# Designing a minibinder for the PKD domain of polycystin-1

A tryptophan, with its broad aromatic ring, sits on one strand of our target, the PKD domain of human polycystin-1. Around it lie a leucine, a histidine and negatively charged glutamates. Here we compare variants of a 92-residue minibinder that covers this site. All structures and binding effects are computational estimates, which only experiments could confirm.

Target sequence: GWLMVAASPNPAAVNTSVTLSAELAGGSGVVYTWSLEEGLSWETSEPFTTHSFPTPGLHLVTMTAGNPLGSANATVEVDVQVPVSGL

Starting binder: MLEEYDKEVRELFKGENIYRVILKKKLLEKIKNHLISLIKEMGLKKLKIKIFSEEDFYVLYIAEPDEEIAKKIIEKIKEEFPDEGLEIKKIQ

The predicted pose of the binder on its target:
Amino acid sequence: GWLMVAASPNPAAVNTSVTLSAELAGGSGVVYTWSLEEGLSWETSEPFTTHSFPTPGLHLVTMTAGNPLGSANATVEVDVQVPVSGL
Amino acid sequence: MLEEYDKEVRELFKGENIYRVILKKKLLEKIKNHLISLIKEMGLKKLKIKIFSEEDFYVLYIAEPDEEIAKKIIEKIKEEFPDEGLEIKKIQ
Repeated sequence: GWLMVAASPNPAAVNTSVTLSAELAGGSGVVYTWSLEEGLSWETSEPFTTHSFPTPGLHLVTMTAGNPLGSANATVEVDVQVPVSGL
Repeated sequence: MLEEYDKEVRELFKGENIYRVILKKKLLEKIKNHLISLIKEMGLKKLKIKIFSEEDFYVLYIAEPDEEIAKKIIEKIKEEFPDEGLEIKKIQ
């Protein structure tokens, strides 16, 4: 089996919505936990969530997918940038 | 549906102090980023939440084992978002 997390858009602009998506080979009753390096984590029943990053730089997001039989995680690096001025 | 969410969250965060925050859709990102700031400001290692999405609003639960820390987090949220129509309730 395989587990992946994707971020779109990536690169992303500061303060814009980034969709985080989980993809997994299988599993039932899966609960998703989205964890930021800054210590905040949130749980969803859907295999997707959104987040807006207020600071530029590389942000690591860890997604944990779990059910009563086990869990696994995957990570994605979101490249957050300040858009070019004047556009 | 709040009763069902409350029940699920009580089981998820059994034994913790749980506060439910109902908020307009536009506020979720602001509140999440404010919580990130609070984690740093208060020296916390982590903070766990649960988010349920409804058509026009979010239901967000904040769980914290320490009652004093939980109360302070909620106090700070009220201070930062005083006129945004947040509905906050401690879940018993």

In the starting model, the binder's second strand pairs with target G39, S41 and E43 through backbone hydrogen bonds, setting side chains against target L40 and W42. Its second helix lies across target L40 and H51, and its first helix approaches target E43. Each candidate is compared with the baseline, the best design up to that point.

## E29D+I51L

What happens with E29D in the second helix and I51L in the second strand? The candidate is predicted to bind better and becomes the baseline.

Binder E29 hydrogen-bonds to target H51 and the S52 backbone. The shorter aspartate still touches both residues but bonds to the serine's side chain. At binder position 51, leucine shifts the side-chain contact from target W42 to T44 and keeps the backbone bond to E43. Either substitution could account for the gain.

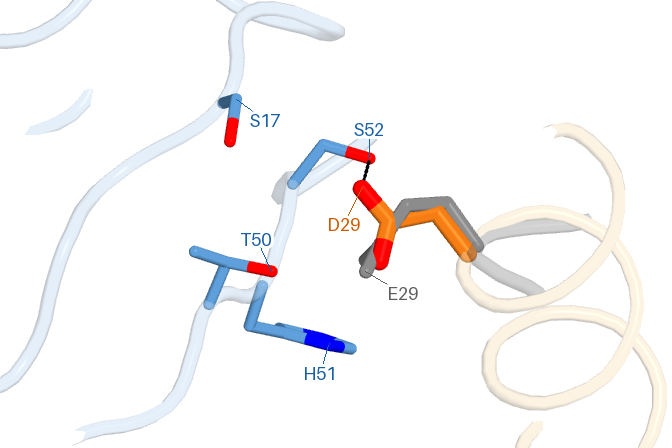
E29D near target T50, H51 and S52, with the old side chain gray, the new one orange and target residues blue. The close-ups each come from a single predicted structure, whose polar contacts are dashed; some don't hold up in repeat predictions, and the text doesn't count them.

## N33Y+I36E+K50D

How does the binder respond to N33Y+I36E in the second helix, with K50D in the second strand? It is predicted to bind far worse.

In the baseline, binder N33 bonds to the target's S52 backbone, I36 rests against target L36, E38 and L40, and K50 forms a salt bridge with target E43. The candidate cannot be placed reliably, so its contacts are unknown. New acids near target E38 and E43 plausibly cause repulsion, though the bulky tyrosine may contribute.

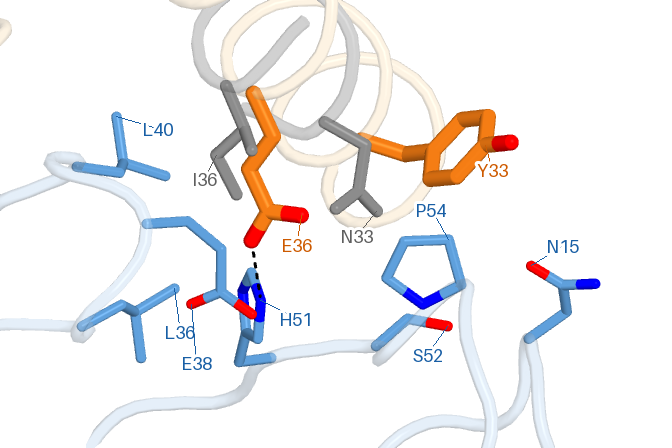
I36E and N33Y with target L36, E38, L40, S52 and P54.

## K32L

What does K32L do in the second helix? Predicted binding is far worse.

Binder K32 does double duty, lying against target L40, W42 and H51 while hydrogen-bonding to H51 and the T50 backbone. Leucine keeps the L40 and W42 contacts but has no polar tip to make those bonds. Binder D29 also loses its bond to target S52, and a new bond from binder N33 to target H51 apparently cannot compensate.

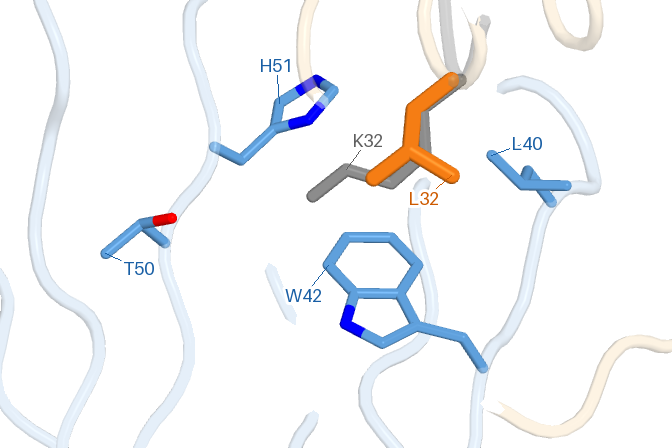
K32L beside target L40, W42, T50 and H51.

## I36Y

How does I36Y, also in the second helix, fare? This candidate is predicted to bind far worse.

The isoleucine it replaces nestles among target L36, E38 and L40. Modelling gives no trustworthy arrangement for the tyrosine variant, but a reasonable inference is that the ring is too large for this spot.

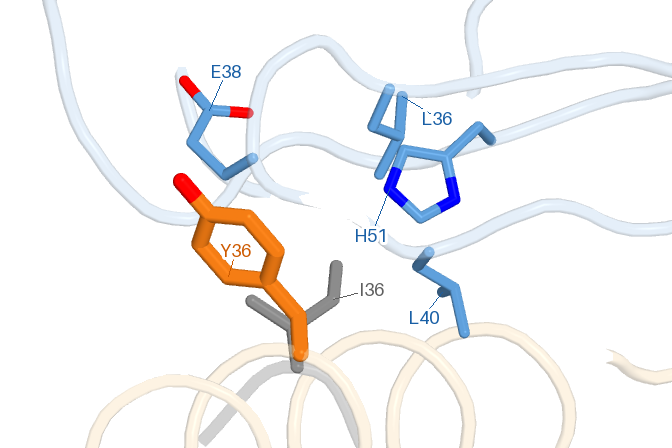
I36Y among target L36, E38, L40 and H51.

## K32I

What about K32I? Binding is again expected to be far worse.

No dependable model of the complex emerges. Like leucine, however, isoleucine cannot reproduce the lysine's hydrogen bonds to target T50 and H51, which suggests that hydrophobic contact alone is insufficient here.

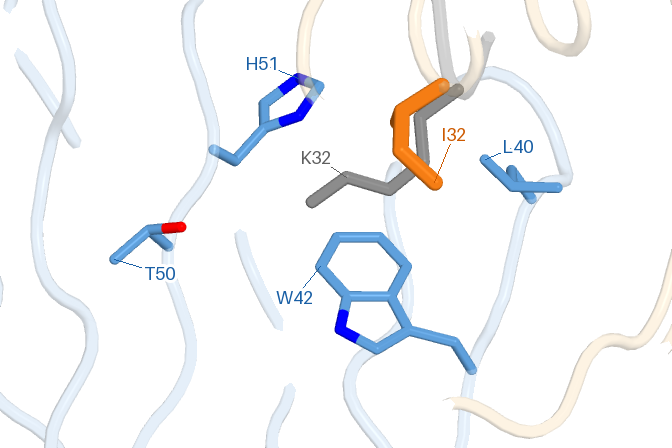
K32I with target L40, W42, T50 and H51.

## K32Q+N33T+K50F

What comes of combining K32Q+N33T in the second helix with K50F in the second strand? The combination is predicted to bind far worse.

Its position on the target is uncertain, leaving only chemistry as a guide. Glutamine and threonine are shorter than the residues they replace and may miss the target backbone at T50 and S52. Phenylalanine cannot form a salt bridge with target E43.

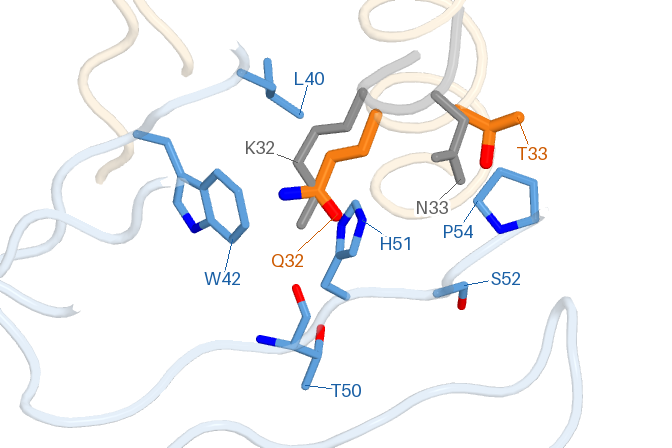
K32Q and N33T near target W42, T50, H51, S52 and P54.

## K50Y

What does K50Y do in the second strand? The model predicts worse binding.

Tyrosine still leans on target E43, but the lysine's salt bridge is gone. Binder D29 also loses its bond to target S52, and binder K46 its contact with target G39. Positive charge at position 50 seems to offer something that contact alone does not.

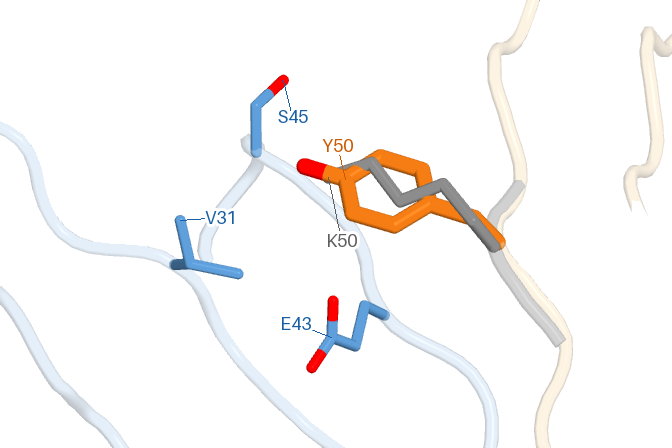
K50Y beside target V31, E43 and S45.

## K32L+K50A

How does K32L fare alongside K50A? The pair is predicted to bind far worse.

Binder L32 again touches target L40 and W42 without the lysine's hydrogen bonds, while the small A50 loses the salt bridge and hardly reaches target E43. Since K32L alone carries a large predicted penalty, the alanine's share is unclear.

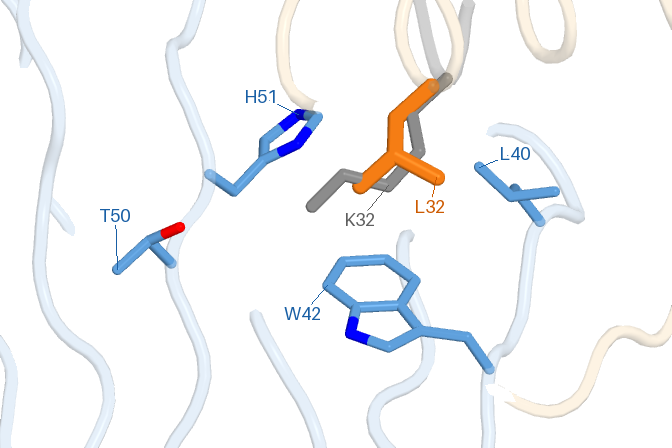
K32L facing target L40, W42, T50 and H51.

## K32Q+N33T+K50L

What if K32Q+N33T comes with K50L? Computed binding is far worse than the baseline's.

The new contacts cannot be read with confidence. Leucine, like phenylalanine, has no charge to offer target E43, and the helix substitutions may disturb the bonds to target T50, H51 and S52. These effects cannot be separated.

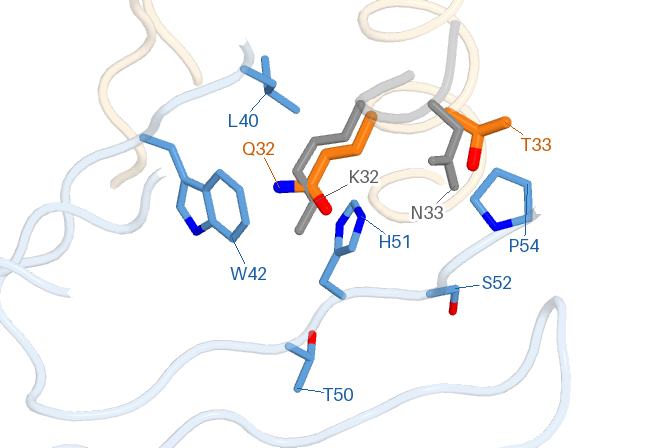
K32Q and N33T alongside target L40, T50, H51 and S52.

## I39F

What is the effect of I39F in the second helix? The candidate is predicted to bind far worse.

Phenylalanine touches target G39 and L40, just as isoleucine does. Nearby, though, binder L47 loses its backbone hydrogen bonds to target G39 and S41. The larger ring may be prying apart this end of the strand pairing.

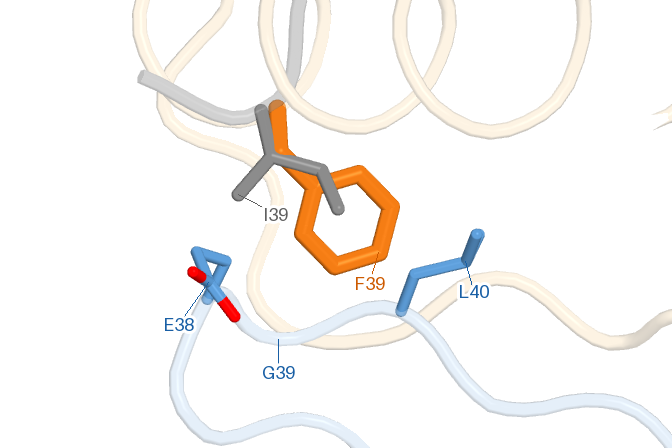
I39F next to target E38, G39 and L40.

## L12R

How does L12R in the first helix fare? It is predicted to bind better, and R12 joins the baseline.

Binder L12 only grazes target E43, whereas the long, positive arginine forms a salt bridge with it. That glutamate already pairs with binder K50, and the added attraction probably explains the gain.

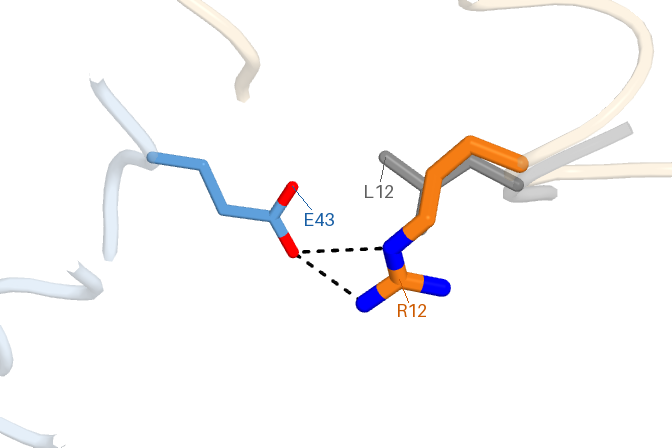
L12R with target E43.

## I39R

What does I39R do in the second helix? Predicted binding becomes far worse.

Arginine keeps the contact with target G39 and adds a hydrogen bond to the E38 backbone, but gives up the isoleucine's contact with L40. Binder L47 and I49 also lose touch with target L40, as does binder I36 with target L36. The new bond seems a poor trade for this hydrophobic cluster.

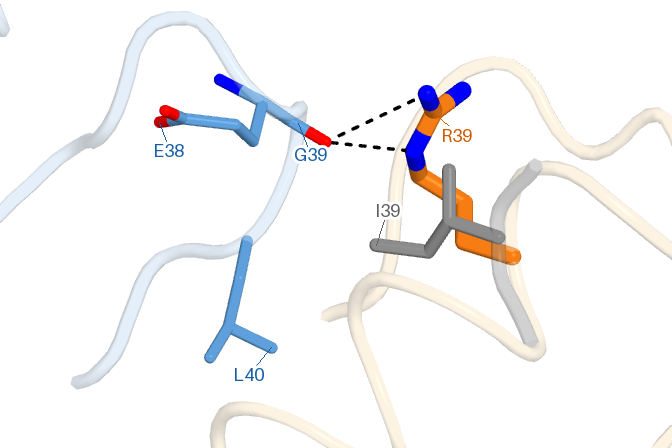
I39R near target E38, G39 and L40.

## I18V+I36V+I49A

What follows from I18V in the first strand, I36V in the second helix and I49A in the second strand? The candidate is predicted to bind slightly better, and all three substitutions are carried forward.

Binder position 18 has no lasting contact with the target before or after. Binder V36 keeps target E38 and L40 but loses L36. Binder A49 loses target L40 while retaining W42 and the backbone bonds to S41 and E43. Meanwhile, binder N33 gains a bond to target H51, and binder L51 reaches target W42. Smaller side chains may let the surfaces settle differently, but no single substitution can be credited.

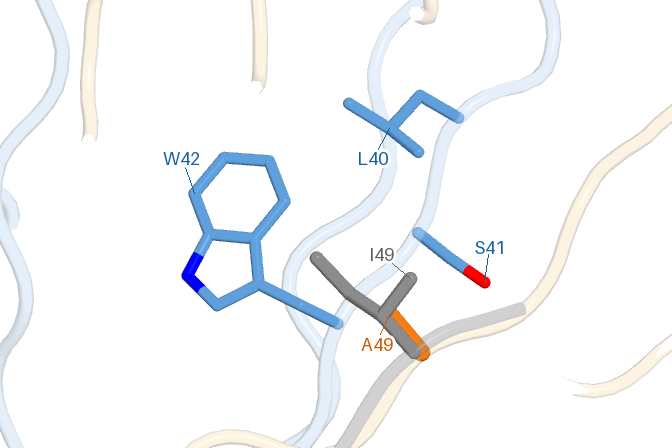
I49A beside target L40, S41 and W42.

## K32L+L47V+L51R

What happens when K32L accompanies L47V+L51R in the second strand? This candidate is predicted to bind worse, so the baseline stands.

Binder V47 preserves the leucine's contacts, while L32 again lacks the lysine's hydrogen bonds. Binder R51 gives up target T44 but bonds to T49 and T50, including the T50 backbone that the lysine held. Binder D29 loses its hold on target H51 and S52. The arginine may partly stand in for the lysine, since the predicted penalty is milder than for K32L alone, but L47V and the different baseline cloud that comparison.

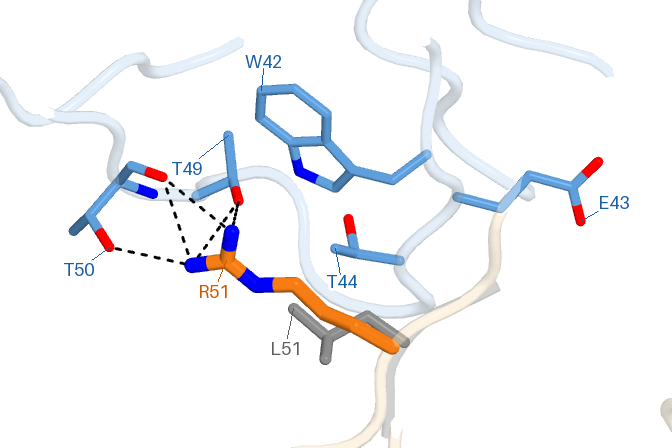
L51R among target W42, E43, T44, T49 and T50.

## L12R+I18V+E29D+I36V+I49A+I51L

The best design of the series carries these six substitutions and is predicted to bind far better than the start, with a confidently modelled interface.

Final binder: MLEEYDKEVRERFKGENVYRVILKKKLLDKIKNHLVSLIKEMGLKKLKAKLFSEEDFYVLYIAEPDEEIAKKIIEKIKEEFPDEGLEIKKIQ

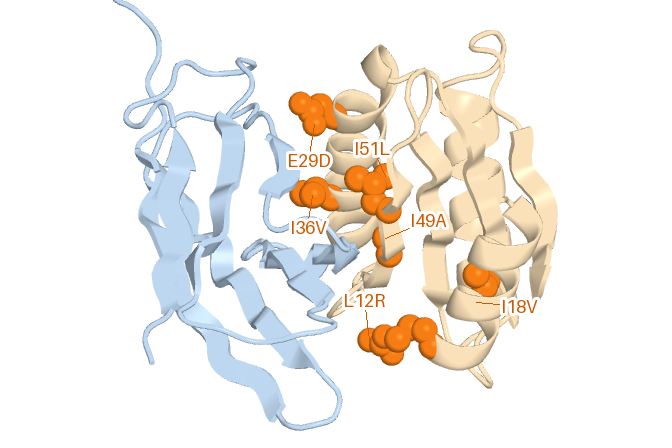
The whole final complex, with the target pale blue, the binder pale orange and side chains that differ from the start as orange spheres.

## What this target wants from a binder

The predictions favor a binder strand whose backbone, at positions 47, 49 and 51, pairs with target G39, S41 and E43. Nonpolar side chains there cover target L40 and W42, and alanine suffices at 49.

On the binder's second helix, they favor lysine at 32, which combines contact with target W42 and hydrogen bonds to T50 and H51. Binder D29 and N33 extend this polar network to target S52. Around target L40, aliphatic binder residues fit: leucine at 35, valine or isoleucine at 36, and isoleucine at 39. Opposite target E43, the models prefer positive charge, supplied by binder R12 and K50.

The predictions argue against replacing binder K32, putting aromatic rings at 36 or 39, placing arginine at 39, or removing the positive charge at 50. New acids facing the target's glutamates also look unfavorable, although they appear only in combination.